Client: My starting design is a minibinder against ribosomal-protein-alanine N-acetyltransferase from Methanosarcinales.

The target sequence is MCQELFNKILVWQHQGGCSGDVHMRAEYQDGFVIVIRRFQPLDFQQVMEIEEEAFSEHNPYFYMQFYELNADTFLVAERGGNVLGFAVGLQVSGLGKVFSISVRKGYRGMGIGGMLLESLIRIFHNMGLAGVALEVRDSNYRARLFYEKHGFVRVGLCQNYYSDGENALLMRRVL

The binder sequence is MKLTKEEYLEIARKDADEKEEYLEKHHPEYLDNFDEIKKKFIDEVEKDVTDEQELKEAMAEFLIDIMQKKRKR

Computed backbone of the complex, before any changes:
Amino acid sequence: MCQELFNKILVWQHQGGCSGDVHMRAEYQDGFVIVIRRFQPLDFQQVMEIEEEAFSEHNPYFYMQFYELNADTFLVAERGGNVLGFAVGLQVSGLGKVFSISVRKGYRGMGIGGMLLESLIRIFHNMGLAGVALEVRDSNYRARLFYEKHGFVRVGLCQNYYSDGENALLMRRVL
Amino acid sequence: MKLTKEEYLEIARKDADEKEEYLEKHHPEYLDNFDEIKKKFIDEVEKDVTDEQELKEAMAEFLIDIMQKKRKR
């Protein structure tokens, strides 16, 4: 039973896909249009290219598992098929969890991260969850300011959380 | 070597056993520690969890714990 359930979770044959996959559309002055939508397996290589900046080890298999676990909260920001950013949200202990938000180098500072985050928050709210939680490195003041701008508050600190010994700042937004 | 777009699409069509077989043969580094992860999850979760949503949340938390500690930023 447990082995069979574990294998079911590891299978990348999830029948995701609902109508209305587009969550947000933004048009810039030069006609540059960004769409926030659900991740699809076709996006995977481009998402992994962006992901490499965030982690010490590149491991696409874990992202395959995140998709199987929470397809509705795995989002991409794209322009004409080019992935510019992505976000991974998960449901953990009855809360929304922001695991990762990443924007491709060269496209940061355009509000893409904020669009991804607010789309995730809206989805978690529509799921009936009471809040959204996340961790950031204590030293990452830019991330803290970003999440504070989007209604997150500091709720604690986890000592020696990261593999190099750095603390994690724990942040939460009530929904 | 990183997976190509064509490989990701091909893997997405495989069942669980076929995915692991393909990765073990062609990209075994992506399965590093995965047997240990499976055993730990079975030992820690199977005893106490029967609800599918609770199992999904436990797996998500388990995978996040492994991945998040290695984050650069």

How does it sit?

Consultant: Every structure and affinity here is computed, with no experiment behind it. The binder has three helices. The third lies across the target's helical Phe62, Phe66 and Leu69 and its strand residues Leu90, Val92 and Phe99. The basic tail reaches target Ser56, Glu57 and Arg137, while the first two helices touch the target's N-terminal stretch and the region from Pro41 to Met64.

Client: What does His27→Tyr/Met59→Lys/Lys70→Arg do to the binder? His27 has no stable contact, Met59 touches target Phe6 and Leu69, and Lys70 bonds to target Ser56 and Glu57.

Consultant: Predicted affinity is much lower, and the variant has no reliable placement. Putting a charge at 59 against hydrophobic partners may be costly, but the mutations can't be separated. The starting design remains the template, our best so far.

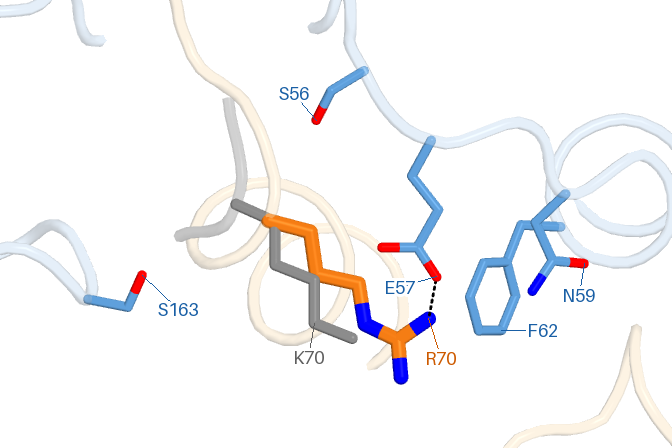
Lys70→Arg near target Ser56 and Glu57, with the old side chain gray, the new one orange and target residues blue. The close-ups each come from a single predicted structure, whose polar contacts are dashed; some don't hold up in repeat predictions, and the text doesn't count them.

Client: And Tyr8→Leu/Lys14→Thr/Lys38→Val? Tyr8 rests against target Phe44, Gln45, Pro60 and Met64, Lys14 grazes target Gln13, and Lys38 meets target Phe6.

Consultant: This also gives much lower predicted affinity. The binding mode is uncertain, so I can only suggest that shorter side chains cover less of those surfaces.

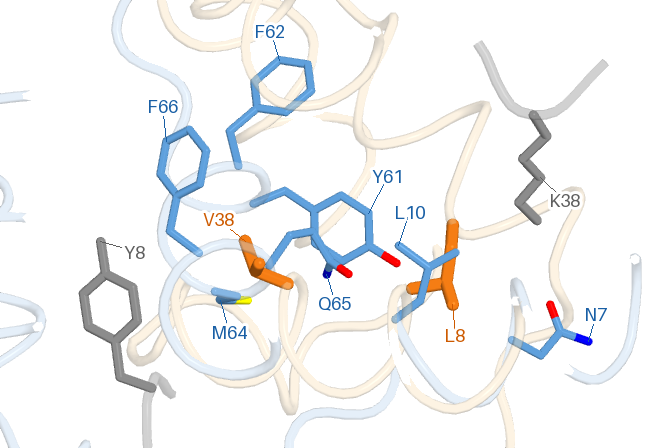
Tyr8→Leu/Lys38→Val laid onto the template's pose, with target Leu10, Tyr61 and Met64.

Client: What about Ala12→Gln/Glu20→Arg/Glu57→Gly? Ala12 touches target Pro41, Glu20 brushes target Tyr61, and binder Glu57 lies along target Gln91 and Val92, hydrogen-bonding to Gln91 and the Ser93 and Gly94 backbone.

Consultant: Predicted affinity is lower, with no trustworthy docking. Glycine offers no side chain and tends to loosen a helix, either of which could contribute.

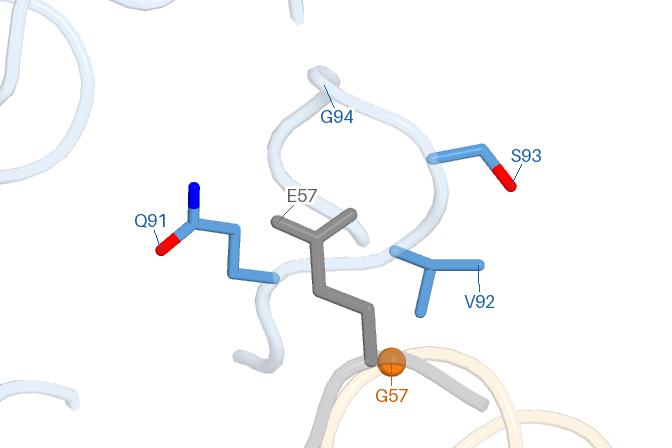
Glu57→Gly beside target Gln91, Val92, Ser93 and Gly94.

Client: How does Phe34→Tyr/Gln68→Arg fare? Phe34 contacts target Phe6, Leu10 and Tyr61, and Gln68 sits against target Phe99 and Tyr161.

Consultant: It comes out lower in predicted affinity, and its position is unresolved. The added hydroxyl may suit a greasy patch poorly, or arginine may be too long for its aromatic neighbours.

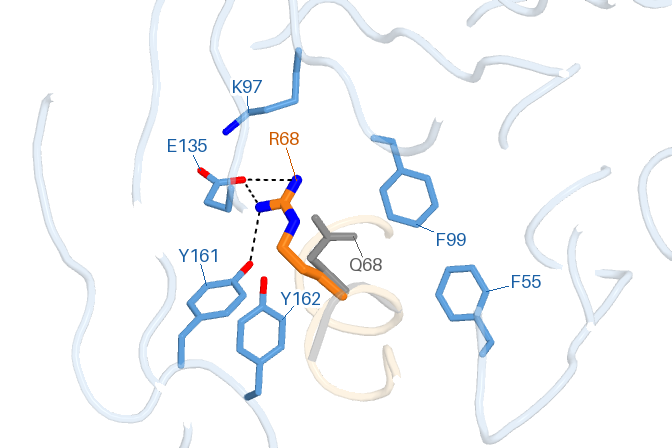
Gln68→Arg with target Phe99, Glu135 and Tyr161.

Client: Suppose we take Tyr8→Gln/Lys69→Met. Tyr8 has that patch around target Phe44, and Lys69 hydrogen-bonds through its backbone to target Ser163.

Consultant: The prediction is for lower affinity, without a dependable arrangement. Methionine could make the same backbone bonds, so I tentatively suspect the change at 8.

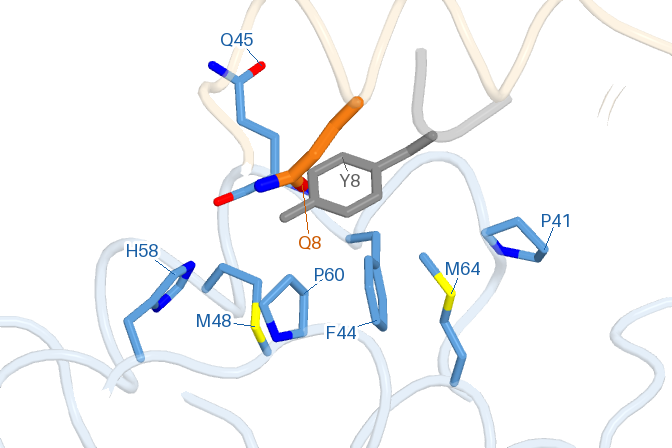
Tyr8→Gln laid onto the template's pose, with target Phe44, Gln45, Pro60 and Met64.

Client: And Ala16→Trp/Tyr30→Met? Ala16 faces target Asn7 and Val11, and Tyr30 leans on target Pro60.

Consultant: Predicted affinity is lower here too, and the complex is ill defined. Tryptophan may crowd an alanine-sized space, while methionine gives up a ring that can stack against proline.

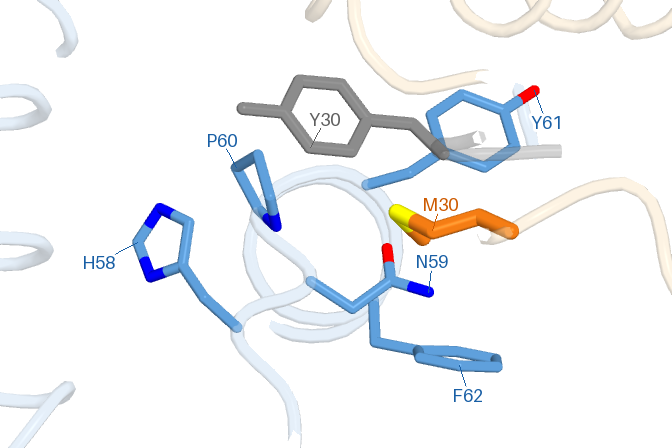
Tyr30→Met laid onto the template's pose, near target Asn59, Pro60 and Tyr61.

Client: What happens with Tyr8→Phe/Lys38→Leu/Lys56→Trp? Tyr8 touches the Phe44 patch, Lys38 touches target Phe6, and Lys56 lies against target Leu69 and bonds to its backbone.

Consultant: Much lower affinity is predicted, with no settled orientation. Position 8 keeps its ring this time, so ring loss can't account for every variant there. Losing the Lys56 bond might matter, but the contacts offer no firm explanation.

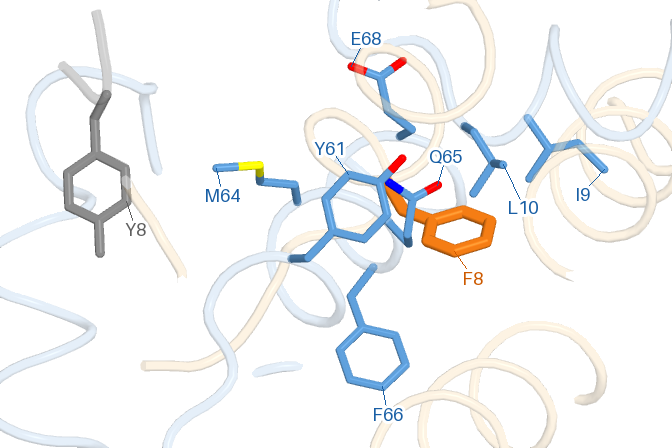
Tyr8→Phe laid onto the template's pose, with target Tyr61, Met64 and Gln65.

Client: What of Ile37→Tyr/Met67→Ala/Lys70→Arg? Ile37 touches target Phe62. Met67 sits among target Phe55, Phe62, Tyr63, Phe66 and Phe99. Lys70 has backbone bonds to target Ser56 and a salt bridge to target Glu57.

Consultant: Predicted affinity is much higher, and this becomes the template. Tyr37 makes no lasting contact, Ala67 touches target Phe62 and Phe99, and Arg70 keeps the salt bridge without the Ser56 bonds.

The binder also shifts. Lys2, Lys5 and Tyr8 lose contacts with target Glu52, Leu42 and Phe44, while Lys19 bonds to target Gln65, Tyr22 meets target Tyr61 and His27 meets target Asn59. A small residue at 67 may let the helix settle against the aromatic cluster, though no mutation is isolated. Arg70 also appeared in a variant with much lower predicted affinity, so it guarantees nothing.

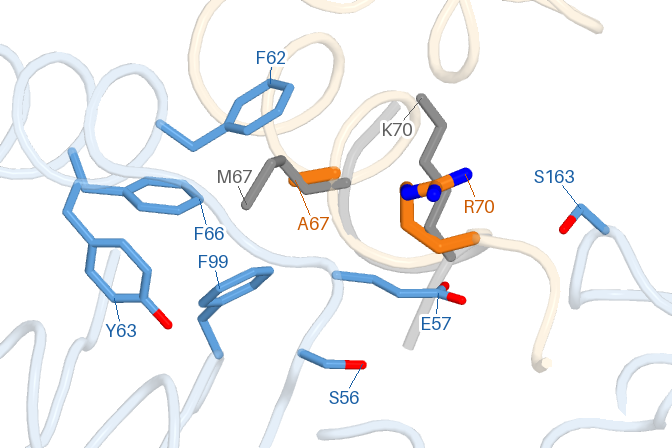
Met67→Ala/Lys70→Arg with target Glu57, Phe62, Phe66 and Phe99.

Client: From that template, what does Ile66→Arg/Arg70→Glu give? Ile66 contacts target Phe62, and Arg70 pairs with target Glu57.

Consultant: It gives much lower predicted affinity and no credible placement. Plausibly both hurt, since one puts a charge on a hydrophobic contact and the other sets an acid opposite an acid.

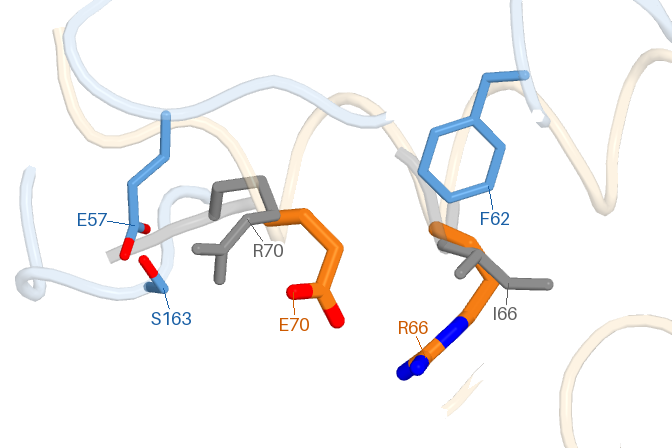
Ile66→Arg/Arg70→Glu with target Glu57, Phe62 and Ser163.

Client: And His27→Tyr/Asp65→Pro? His27 now touches target Asn59, and Asp65 has no regular partner.

Consultant: Predicted affinity is higher, so both mutations join the template. Tyr27 stays against target Asn59, and Pro65 just grazes target Tyr161. Binder Glu61 gains a hydrogen bond to target Ser93, Arg71 gains one to target Ser100, and Ala67 reaches target Phe66. Proline usually disrupts a helix, but here it may adjust the third helix usefully. Tyr27 could contribute too, although it didn't rescue the earlier variant carrying it.

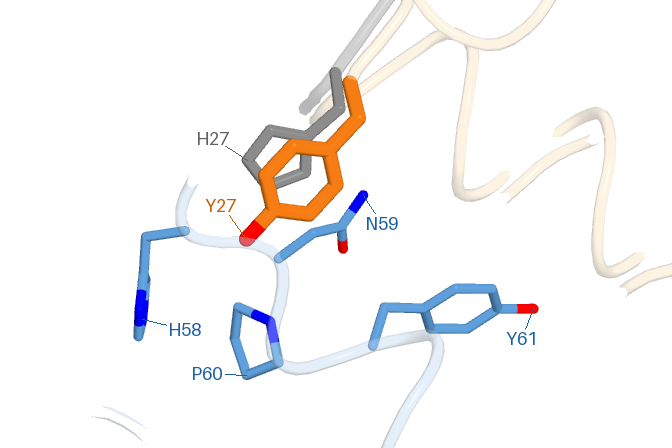
His27→Tyr with target His58, Asn59, Pro60 and Tyr61.

Client: How about Lys56→Glu/Leu63→Trp/Lys72→Gln? Lys56 touches target Leu69, Leu63 touches target Gln65 and Phe66, and Lys72 lies by target Glu57, its backbone bonded to target Arg137.

Consultant: The modelled affinity is much lower, and the docking is unreliable. Tryptophan may overfill the space at 63, and the tail loses a positive charge beside a target acid.

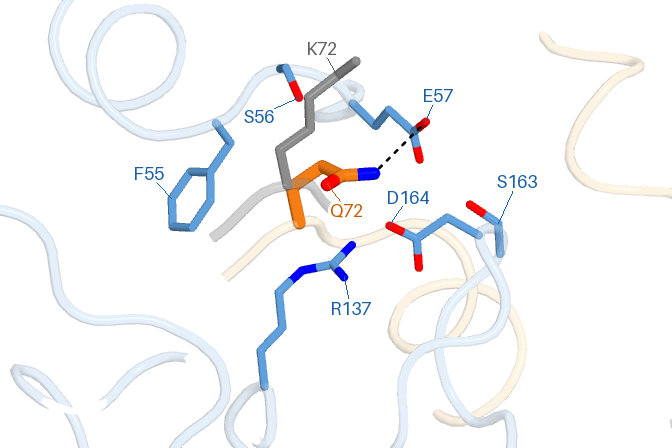
Lys72→Gln with target Ser56, Glu57 and Arg137.

Client: What about Met59→Lys/Gln68→Asn? Met59 rests on target Leu69. Gln68 contacts target Phe99 and hydrogen-bonds to target Tyr161.

Consultant: Again predicted affinity is much lower, with no clear binding mode. Both variants with Lys59 fare this way, consistent with a need for a nonpolar residue there. Asparagine may also be too short at 68.

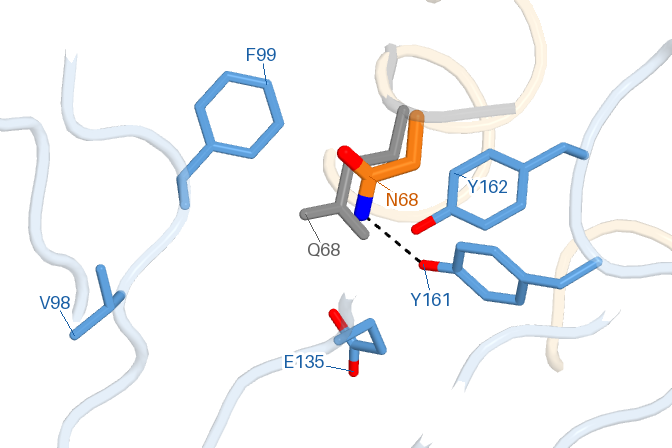
Gln68→Asn with target Phe99, Tyr161 and Tyr162.

Client: And Thr50→Val/Glu61→Asp? Thr50 has no persistent contact, while Glu61 touches target Val92 and bonds to target Ser93.

Consultant: This pair has much lower predicted affinity. Val50 stays off the target, and Asp61 keeps Val92 but loses the Ser93 bond, perhaps through shorter reach. Other contacts rearrange: binder Lys19 trades target Gln65 for Glu68, Tyr22 trades target Tyr61 for Leu5, Tyr27 leaves target Asn59, and Tyr30 gains target Pro60.

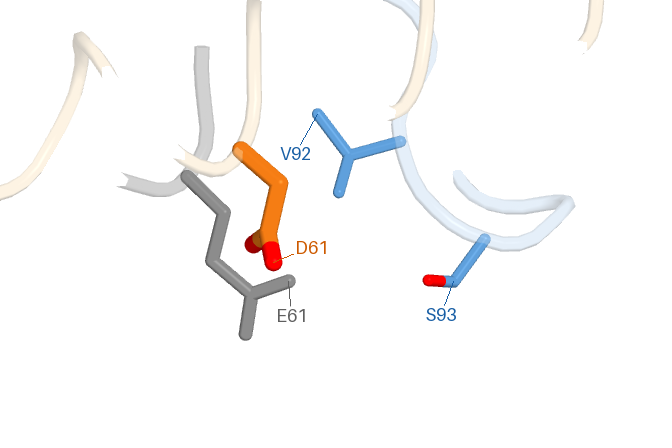
Glu61→Asp beside target Val92 and Ser93.

Client: What follows from Glu57→Asn/Arg71→Asp? Binder Glu57 has its bonds along target Gln91 to Gly94. Arg71 lies against target Phe55 and Phe99 and bonds to the Phe99 backbone, Ser100 and Arg137.

Consultant: Predicted affinity is essentially unchanged, and the template stays. Asn57 touches target Gln91 and Val92 without hydrogen bonds, and Asp71 keeps only the backbone bond to target Arg137. Binder Glu61 loses its Ser93 bond, while Arg73 gains target Ala54. The contacts don't explain this tolerance, but the lost bonds appear dispensable in this combination.

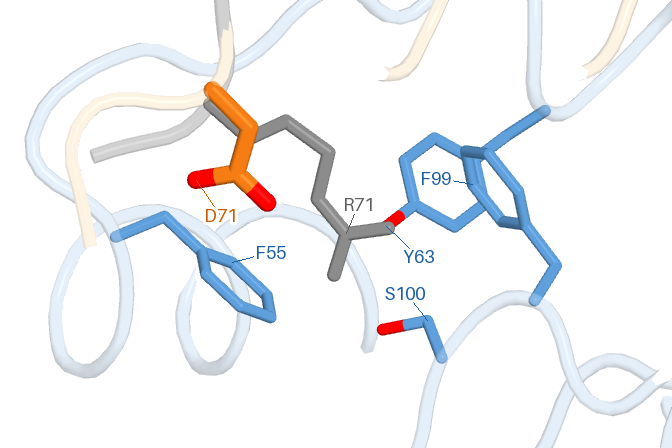
Arg71→Asp with target Phe55, Tyr63, Phe99 and Ser100.

Client: And Ala67→Ile/Arg73→Lys? Ala67 faces target Phe62, Phe66 and Phe99, and Arg73 touches target Phe55.

Consultant: Expect much lower affinity. Both new residues keep those partners. Binder Leu63 gains target Phe62 and Lys69 gains target Tyr161, but Leu23 loses target Tyr61 and Ile64 loses target Phe66. Isoleucine may prop the helix away, which would fit the earlier gain when alanine replaced methionine, though Lys73 could share responsibility.

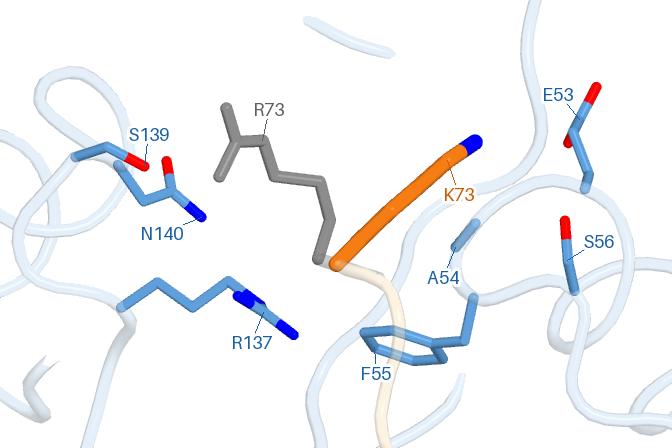
Arg73→Lys with target Ala54, Phe55 and Arg137.

Client: What does Glu57→Arg/Glu61→Arg do? These glutamates contact the target's Gln91 to Gly94 stretch and hydrogen-bond along it.

Consultant: Predicted affinity ends up much lower. Arg57 touches only target Gln91 and Arg61 only target Val92, neither hydrogen-bonding, and binder Gln53 loses its bond to Gln91. Since the Asn57 variant tolerates losing the glutamates' bonds, added bulk or positive charge seems the likelier cause.

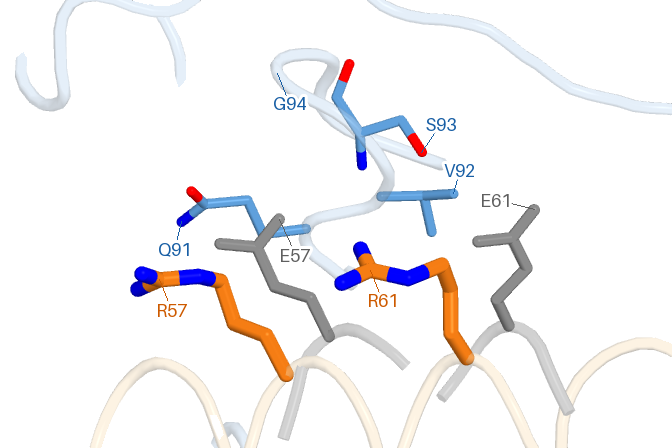
Glu57→Arg/Glu61→Arg along target Gln91, Val92, Ser93 and Gly94.

Client: How does Ala60→Phe/Gln68→Ser compare? Ala60 touches target Leu90, and Gln68 lies against target Phe99 and Tyr161, bonding to the latter.

Consultant: Its predicted affinity is much lower. Phe60 reaches target Phe66, Leu69, Asn70, Leu90 and Val92, but binder Glu57 loses its bond to target Gly94 and Leu63 loses target Gln65. Ser68 keeps the Tyr161 bond without the aromatic packing. The new ring may act as a wedge, and serine may leave a gap.

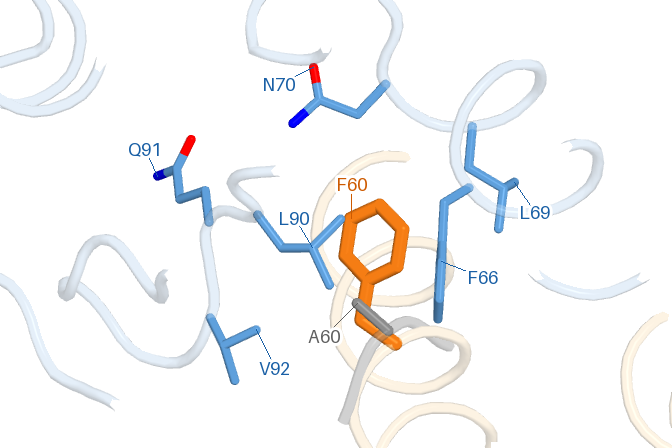
Ala60→Phe among target Phe66, Leu69, Asn70, Leu90 and Val92.

Client: And Glu61→Tyr/Lys72→Leu? Glu61 contacts target Val92 and Ser93, while Lys72 touches target Glu57 and has its backbone bond to target Arg137.

Consultant: The result is much lower predicted affinity. Tyr61 keeps Val92 without the Ser93 bond. Leu72 keeps the Arg137 bond but moves from target Glu57 to Ser56, and Leu63 gains target Phe62. A poor fit at 61 or the missing charge at 72 could be responsible.

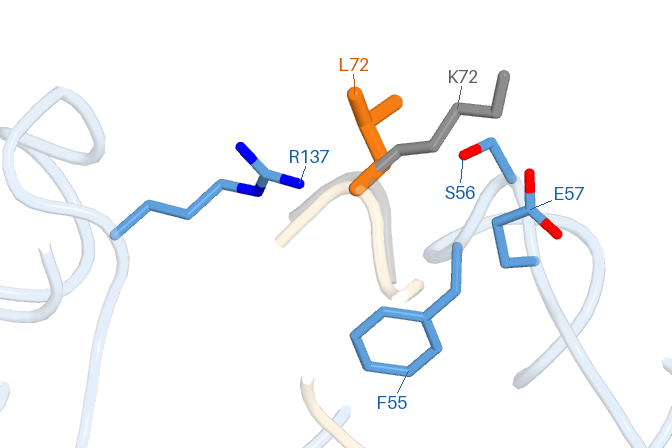
Lys72→Leu with target Phe55, Ser56, Glu57 and Arg137.

Client: Which design is best overall?

Consultant: The template carrying His27→Tyr/Ile37→Tyr/Asp65→Pro/Met67→Ala/Lys70→Arg. Its predicted affinity is much higher than the starting design's, and its interface is modelled with confidence.

Its sequence is MKLTKEEYLEIARKDADEKEEYLEKHYPEYLDNFDEYKKKFIDEVEKDVTDEQELKEAMAEFLIPIAQKRRKR

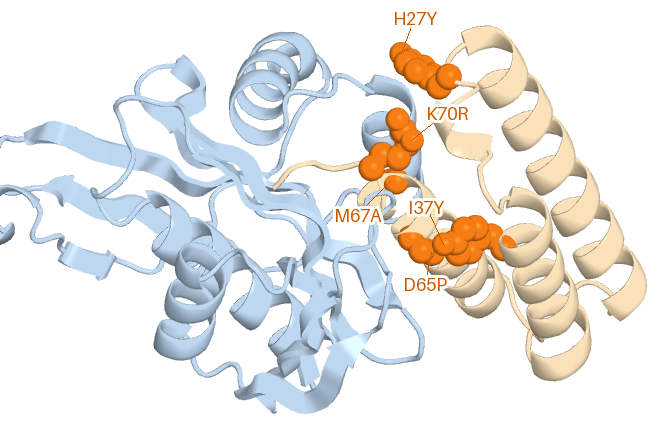
The final complex, with the target pale blue, the binder pale orange and side chains that differ from the start as orange spheres.

Client: So what does this target want from a binder?

Consultant: The predictions favor a helix fitted closely to target Phe62, Phe66, Leu69, Leu90 and Phe99. That means hydrophobic side chains at binder positions 59, 63, 64 and 66, small ones at 60 and 67, and glutamine at 68 against target Phe99 and Tyr161. Glutamate is preferred at 61, beside target Val92 and Ser93, while 57 appears to accept glutamate or asparagine.

Around that core, they favor Lys19 by target Gln65, and Tyr22, Leu23, Tyr27 and Tyr30 over target Asn59, Tyr61 and Phe62. The tail does best with basic residues at 70 and 72 near target Glu57, and it makes backbone bonds to target Arg137 and Ser163. Position 71 looks more forgiving.

Because the mutations always come in groups, these preferences are inferences. They argue against extra bulk at 60, 63 or 67, charges at 59 or 66, an acid at 70, and paired arginines at 57 and 61.